Substitutions in a minibinder for BtrW

The target is the serine/threonine-protein kinase BtrW from the PVC group: MPQMIAERSWRFPNRMPALTKVVREVSAWMDELPFSNRAKYSATLTVEEMGSNIVKYAYDDSDEHEIHLHMVANQDVVEITFEDDGHPFDPTQQPPPDMEKIVAAPKSGGLGIELVRRISEKMHYFRQNNRNRLTVAIRRLEAHDTQLLAFT

The starting minibinder is: NQALREVREKRILTQMYIALLEEYYSQYKEAGKTDGAAAKVAKKLKGAINELKEYLASIEGEERRIEEALS

Computed backbone of the complex, before any changes:
């Protein structure tokens, strides 16, 4: 069984400045853990991309809503769990990106969720009691079959 | 050592993005054998990948320079 190394939670409003602060805090927290550079940057990318989707798209109103982020690091992975009470959004069921649009304007984004899906070990979405829960697992060290490990 | 951390982050994220685009390039190249629109996307993907590889090489050069300065 993997031994838990650390865990931490954040609760923050659905506002980009708050998310930016949380991403910085996640980065600092990951820097203290025995994870590869790839895993640390993959985790902060995941928090940034999935958090920004909640801030930008989960709500129709301008009211303040609370986002919950919980991270659990063990010897194998860091599990990143978001919870919000916004509209349903299942990133595992999104259509493929429009590559013609993306190659025409490569700096515009549009690959964030797809990149998170590719770098994650697991992505699991669950909706209950009008709450979204998304869990993403990022390996502590690269598996032999990933191309990215060779550069860390 | 903020500079080294920043350049390493850029390198790793750029490598991840290149790897993702190469997967799509493979798919569009295959589809492009029978679909002209897909072939056009594949060609654009190849160009974007090549530009990112040039950018990656420049990042790798800067990383080596910072590492040498710290040794």
């Amino acid at each position: 069984m993997p031994q838990m190394i650390a865990e931490r939670s954040w609760r923050f409003p659905n506002r980009m400045p708050a998310l930016t602060k949380v991403v910085r805090e996640v980065s600092a927290w990951m820097d203290e853990l025995p994870f590869s550079n790839r895993a640390k940057y993959s985790a902060t990318l995941t928090v940034e991309e999935m958090g920004s989707n909640i801030v930008k798209y989960a709500y129709d109103d301008s009211d303040e809503h609370e986002i919950h982020l919980h991270m659990v690091a063990n010897q194998d992975v860091v599990e990143i769990t978001f919870e919000d009470d916004g509209h349903p959004f299942d990133p595992t069921q999104q259509p493929p990106p429009d590559m013609e649009k993306i190659v025409a304007a490569p700096k515009s984004g549009g690959l964030g969720i797809e990149l998170v899906r590719r770098i994650s070990e697991k992505m699991h979405y669950f909706r209950q009691n009008n709450r979204n829960r998304l869990t993403v697992a990022i390996r502590r060290l690269e598996a032999h079959d990933t191309q990215l490990l060779a550069f860390t | 050592n903020q500079a080294l951390r920043e350049v390493r982050e850029k390198r790793i994220l750029t490598q991840m993005y290149i790897a993702l685009l190469e997967e799509y390039y493979s798919q569009y190249k295959e589809a492009g054998k029978t679909d002209g629109a897909a072939a056009k996307v594949a060609k654009k993907l190849k160009g974007a990948i090549n530009e990112l590889k040039e950018y990656l090489a420049s990042i790798e050069g800067e990383e080596r320079r910072i590492e040498e300065a710290l040794s």

Every structure and binding effect described here is computed, not measured.

Trial 1. What does Y24I/Y28L do to the starting design, our first template? Prediction: binding is impaired. In the template, binder Tyr24 and Tyr28 both rest against target Met99, and Tyr24 also meets target Pro97 and hydrogen-bonds to Glu114. The variant cannot be placed reliably, perhaps because the shorter aliphatic side chains cannot cover this patch as the rings do.

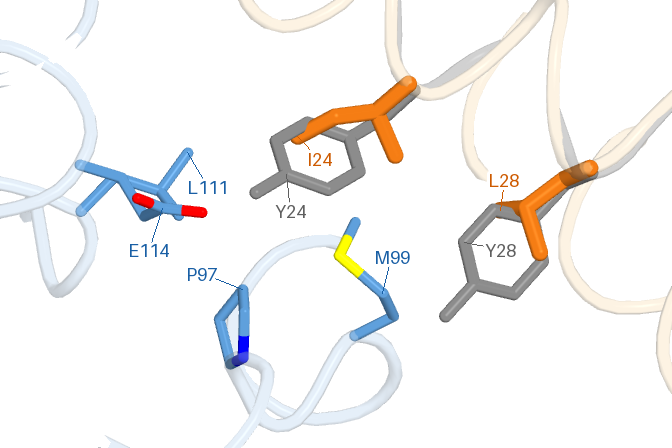
Y24I/Y28L, with old side chains in gray, new ones in orange, and target Pro97, Met99 and Glu114 in blue. Each close-up shows one of several predicted models, with close polar atoms joined by dashes; the discussion ignores those that don't recur across predictions.

Trial 2. How does M16L/A19L fare? Prediction: it is a poorer binder. Binder Met16 lies against target Arg38, Leu115, Ile119 and Leu148, whereas the shorter, branched Leu16 only grazes that region. Binder Leu19 reaches target Arg118 and Phe151, where alanine had no stable contact, but the added contacts bring no net benefit.

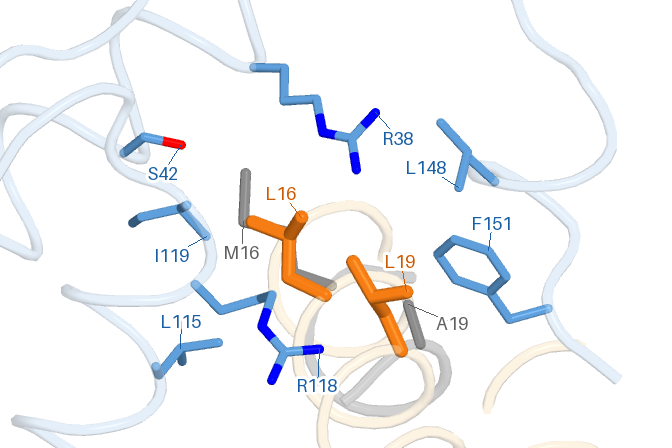
M16L/A19L with target Arg38, Leu115, Arg118, Ile119, Leu148 and Phe151.

Trial 3. What about A19L alone? Prediction: the substitution is deleterious. Binder Leu19 now touches target Leu148 and Phe151, a seemingly suitable hydrophobic pairing, so the contacts do not explain the result. It does mean that M16L cannot take all the blame for trial 2.

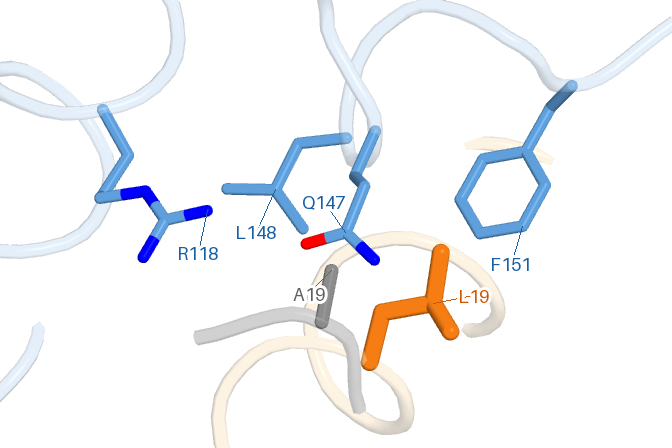
A19L beside target Arg118, Leu148 and Phe151.

Trial 4. What follows from E9R/Y24D? Prediction: the modelled interaction gets much weaker, and no dependable bound arrangement emerges. In the template, binder Glu9 leans on target Tyr41, and binder Tyr24 on target Pro97, Met99 and Glu114. Aspartate at 24 would put a negative charge beside nonpolar side chains and another acid, a likely mismatch, though Arg9 may contribute too.

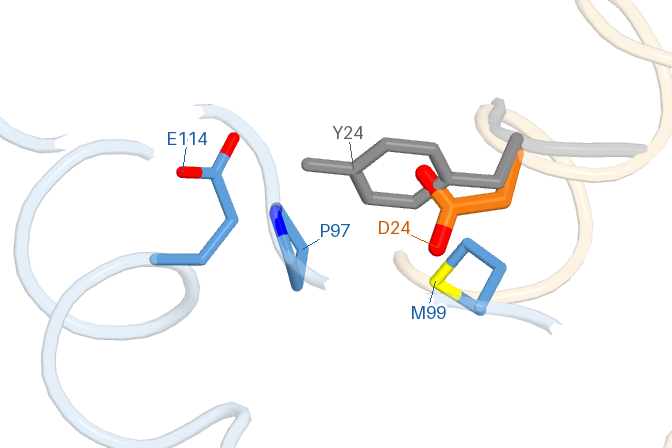
Y24D laid onto the template's pose, near target Pro97, Met99 and Glu114.

Trial 5. What is the effect of R8K/E9Y? Prediction: binding improves, and the variant becomes the template. Binder position 8 only brushes target Tyr41 with either side chain. Binder Tyr9 keeps the glutamate's contact with Tyr41, extends to target Thr44 and Leu45, and hydrogen-bonds to Glu48. A ring with a polar tip seems well suited to this target helix, although the two substitutions are not tested separately.

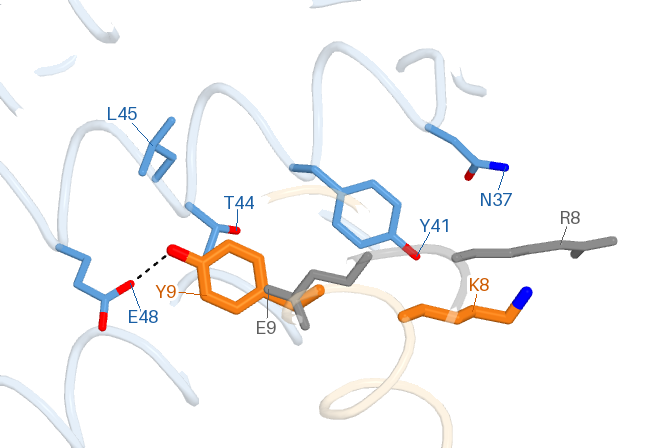
R8K/E9Y with target Tyr41, Thr44, Leu45 and Glu48.

Trial 6. Does E23W make a difference? Prediction: it is neutral, and the template stays. Binder Glu23 forms a salt bridge with target Arg118, while Trp23 lies against the same arginine. Aromatic rings can pair favorably with arginine, so one interaction may simply replace the other.

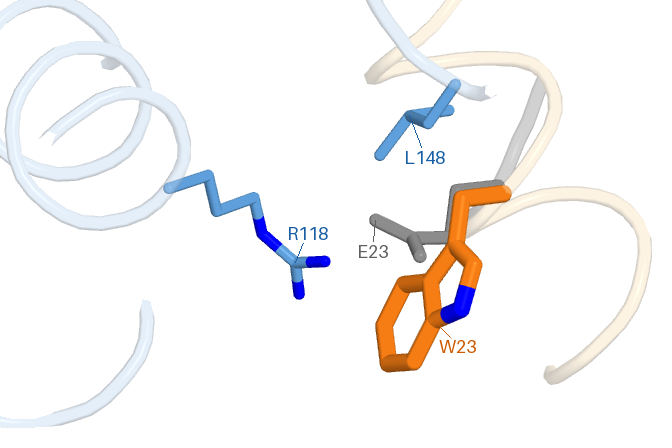
E23W near target Arg118 and Leu148.

Trial 7. How does Y9F/L20A compare with the template? Prediction: the modelled interaction gets weaker. Lacking a hydroxyl, binder Phe9 loses the hydrogen bond to target Glu48, and its contact with Thr44 also goes. Binder Leu20 spans target Leu111, Glu114, Leu115 and Arg118, of which the small Ala20 retains only Arg118. Either loss could account for the outcome.

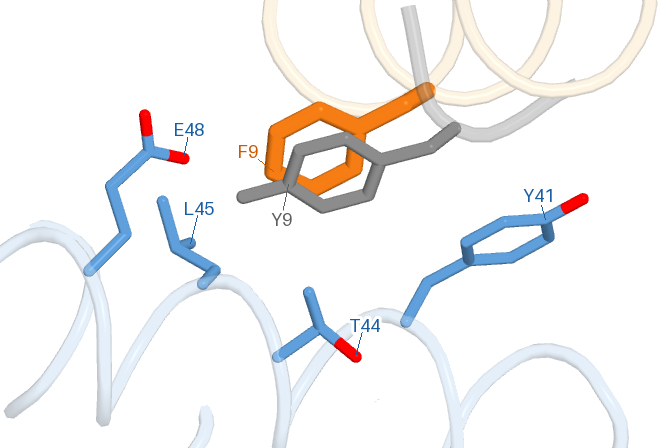
Y9F beside target Tyr41, Thr44, Leu45 and Glu48.

Trial 8. What happens with Q15M/Y24F? Prediction: binding is essentially unchanged, and neither substitution is kept. Binder position 15 touches target Phe151 before and after. Binder Phe24 gives up the hydrogen bond to target Glu114 but still covers Pro97 and Met99, suggesting that the ring matters more here than the hydroxyl.

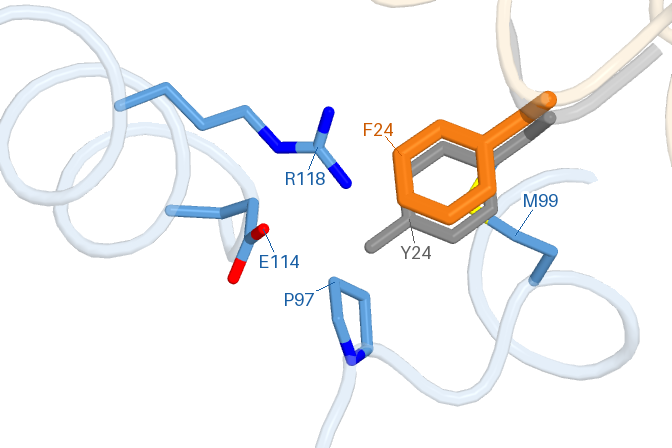
Y24F with target Pro97, Met99 and Glu114.

Trial 9. What does V41M, in the binder's second helix, do? Prediction: it is beneficial, and it joins the template. Binder Val41 meets only target Glu100, while the longer, flexible Met41 also reaches Met99 and Val103. Nearby, binder Lys44 gains a salt bridge to target Glu100, and binder Ala48 meets Val103. This closer fit apparently outweighs binder Tyr24 losing its contact with target Pro97 and its hydrogen bond to Glu114.

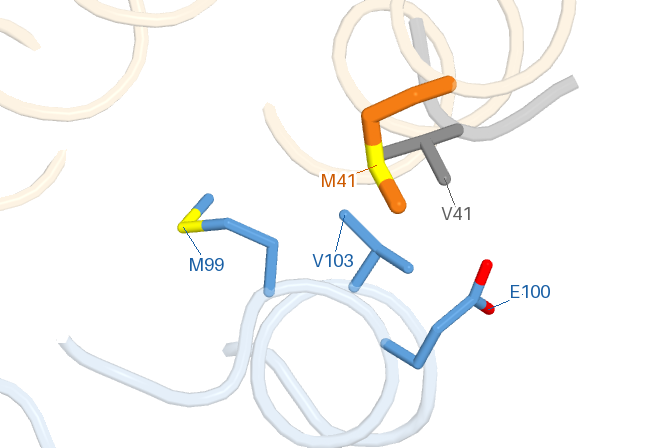
V41M beside target Met99, Glu100 and Val103.

Trial 10. Where does I12A/E51I lead? Prediction: the variant is a better binder and is carried forward. Binder Ala12 still touches target Tyr41 and Phe151, and binder Met16 now reaches Tyr41, possibly because the smaller neighbor leaves room. Binder Ile51 keeps the glutamate's contact with target Pro106 and adds Lys107, offering this loop a nonpolar surface. Either substitution, or both, may supply the gain.

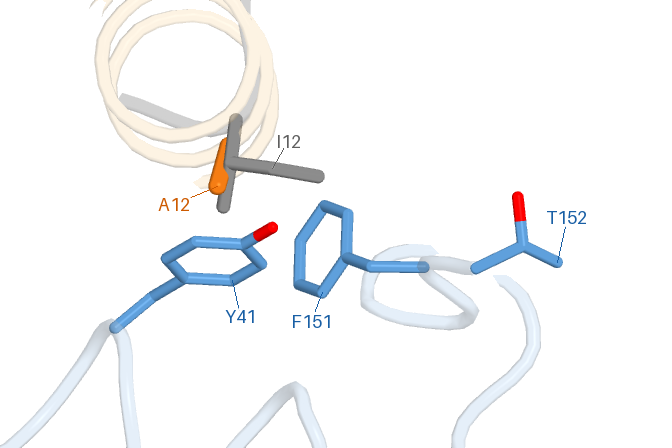
I12A with target Tyr41, Phe151 and Thr152.

Trial 11. What comes of Q15I/L20K? Prediction: binding is severely impaired, with no trustworthy placement of the binder. In the template, binder Gln15 only skims target Phe151, but binder Leu20 nestles among target Leu111, Glu114, Leu115 and Arg118. Burying a positive charge beside those leucines and the arginine is the likelier cause, though it is not isolated.

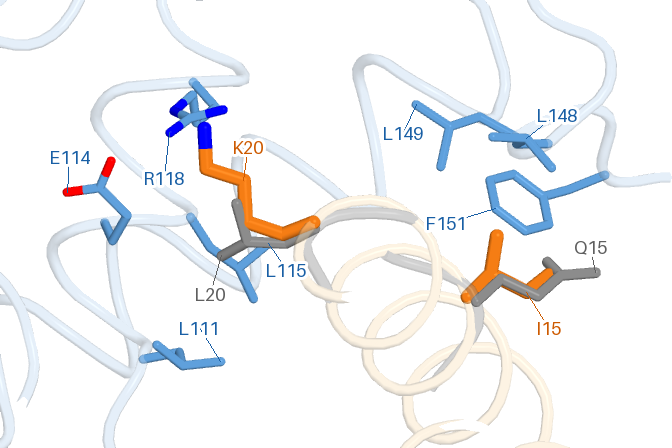
Q15I/L20K laid onto the template's pose, with target Leu111, Leu115, Arg118 and Phe151.

Trial 12. How does the design respond to E6L/Y28E? Prediction: it becomes a far poorer binder, whose position on the target is uncertain. Leucine cannot reproduce the salt bridge from binder Glu6 to target Arg24. Glutamate, in turn, is a charged substitute for binder Tyr28, which rests on the nonpolar target Met99. Both changes are plausibly costly.

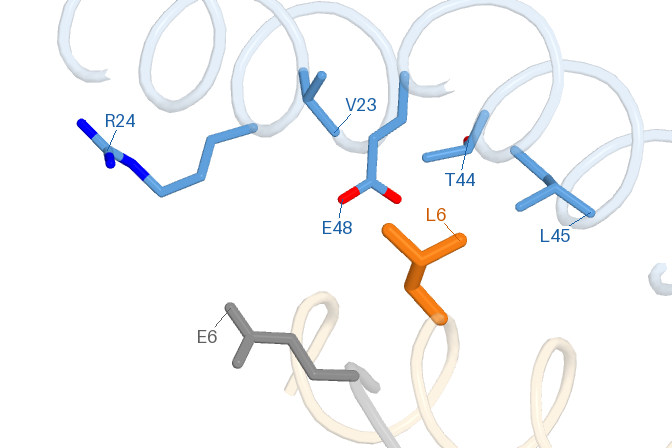
E6L near target Arg24, Thr44 and Glu48.

Trial 13. What does Y17P/M41I bring? Prediction: the pair is strongly deleterious. Binder Tyr17 contacts target Gly109, Leu111 and Leu115, whereas Pro17 keeps only Leu115 and, lacking a backbone amide hydrogen, may distort the first helix. Binder Ile41 makes just glancing contact with target Met99 and Glu100 and misses Val103, so both helices may suffer.

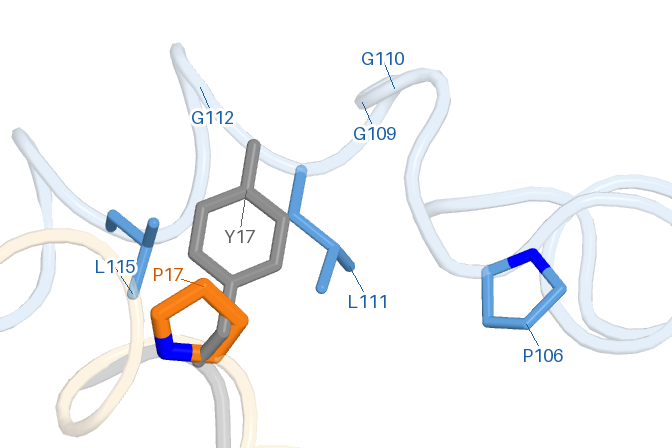
Y17P with target Gly109, Leu111 and Leu115.

Trial 14. Does Q27Y/Y55E shift the balance? Prediction: the modelled interaction stays about the same, as does the template's standing. Binder position 27 has no lasting target contact with either residue. Binder Glu55 stays against target Lys107, as the tyrosine did, and adds a salt bridge, which may be worth little where water competes for the charges. Neither substitution is kept.

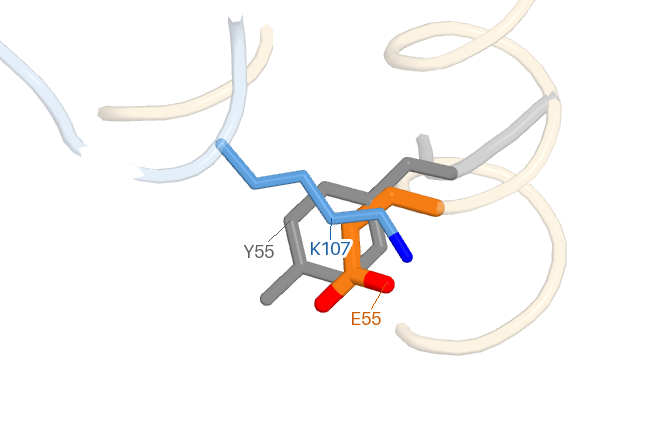
Y55E beside target Lys107.

Trial 15. How does E6Q/L20F turn out? Prediction: it impairs binding. The uncharged binder Gln6 loses the salt bridge to target Arg24 and hardly reaches it. Binder Phe20 has the same target neighbors as Leu20, though its bulk may fit them less well. The lost charge pair is the more visible explanation, but the effects cannot be separated.

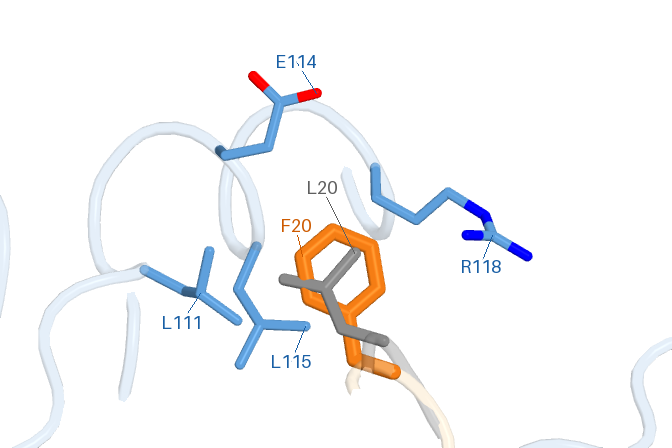
L20F among target Leu111, Glu114, Leu115 and Arg118.

Trial 16. What does Y24D do by itself? Prediction: the modelled interaction gets far weaker, and the binder finds no convincing position. In this template binder Tyr24 rests on target Met99, and a short, charged aspartate is probably a poor partner for that side chain. Y24D could therefore have been enough to cause the outcome of trial 4.

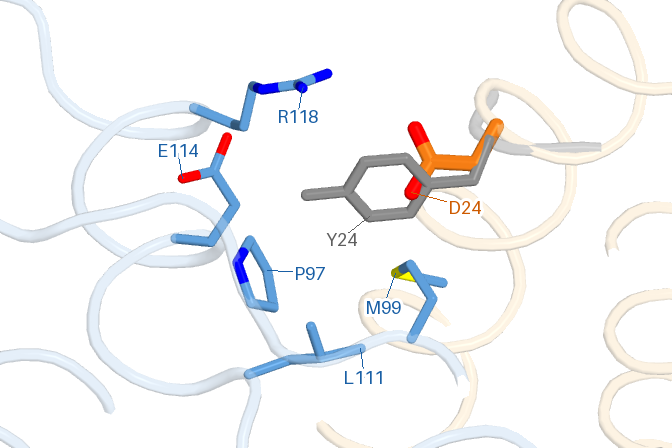
Y24D laid onto the template's pose, with target Pro97, Met99, Leu111 and Glu114.

Trial 17. What is the result of L13V/Y17Q? Prediction: the modelled interaction gets stronger, and both substitutions enter the template. Binder Val13 touches target Leu45 just as leucine did. Binder Gln17 gives up the tyrosine's contacts with target Gly109 and Leu111 and only grazes Leu115, which binder Met16 also leaves. These contacts offer no explanation for the gain.

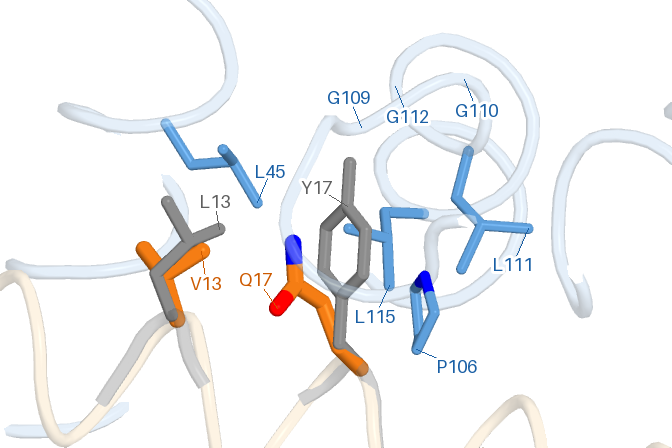
L13V/Y17Q with target Leu45, Gly109, Leu111 and Leu115.

Trial 18. How does A12I/L21F perform? Prediction: it is a poorer binder and is not kept. Binder Phe21 extends the leucine's contact with target Leu111 to Ile102 and Pro106. However, binder Ile12 keeps target Tyr41 but loses Phe151, and binder Met16 trades Tyr41 for target Ile119. Together with trial 10, this suggests that a small residue suits position 12, although neither trial isolates it.

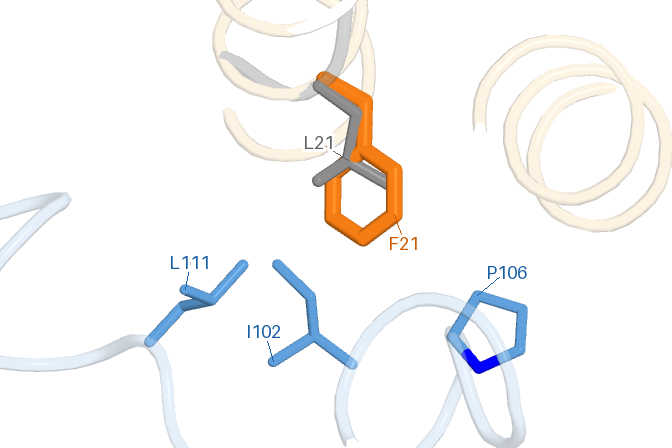
L21F beside target Ile102, Pro106 and Leu111.

The best design overall comes from trial 17. It carries R8K/E9Y/I12A/L13V/Y17Q/V41M/E51I and is a far better predicted binder than the start, with a confidently modelled interface.

Its sequence is: NQALREVKYKRAVTQMQIALLEEYYSQYKEAGKTDGAAAKMAKKLKGAINILKEYLASIEGEERRIEEALS

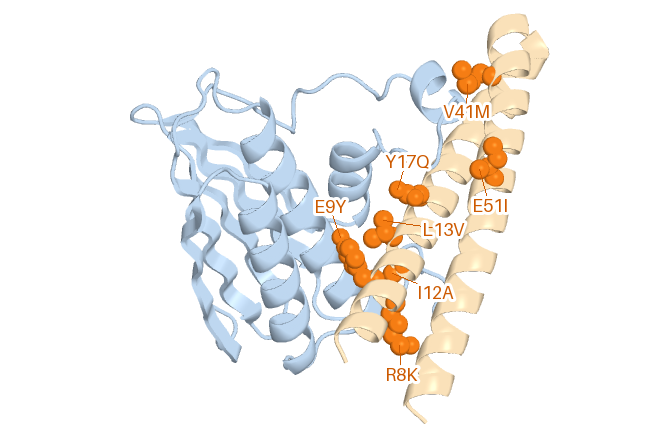
The final complex, with the target in pale blue, the binder in pale orange, and side chains that differ from the start as orange spheres.

For BtrW, the predictions favor a largely nonpolar binder face flanked by charge pairs. On the binder's first helix, they favor a tyrosine at 9 that covers target Tyr41, Thr44 and Leu45 and hydrogen-bonds to Glu48, probably alongside a small residue at 12 and methionine at 16. Leucine appears to suit position 20, against target Leu111 and Leu115, and aromatic rings suit 24 and 28, against target Met99. On the second helix, a long, flexible methionine at 41 is favored beside target Met99 and Val103, and isoleucine at 51 may help at target Pro106 and Lys107. Binder Arg5, Glu6, Glu23 and Lys44 pair with target Asp31, Arg24, Arg118 and Glu100, respectively, although tryptophan serves about as well at 23.

The predictions argue directly against aspartate at binder position 24 and leucine at 19. Paired substitutions also caution against a charge at 20 or 28, proline within the first helix, and removing the acid at 6. Extra contacts alone are an unreliable guide, since predicted binding falls with A19L, which adds them, and rises with L13V/Y17Q, which sheds them.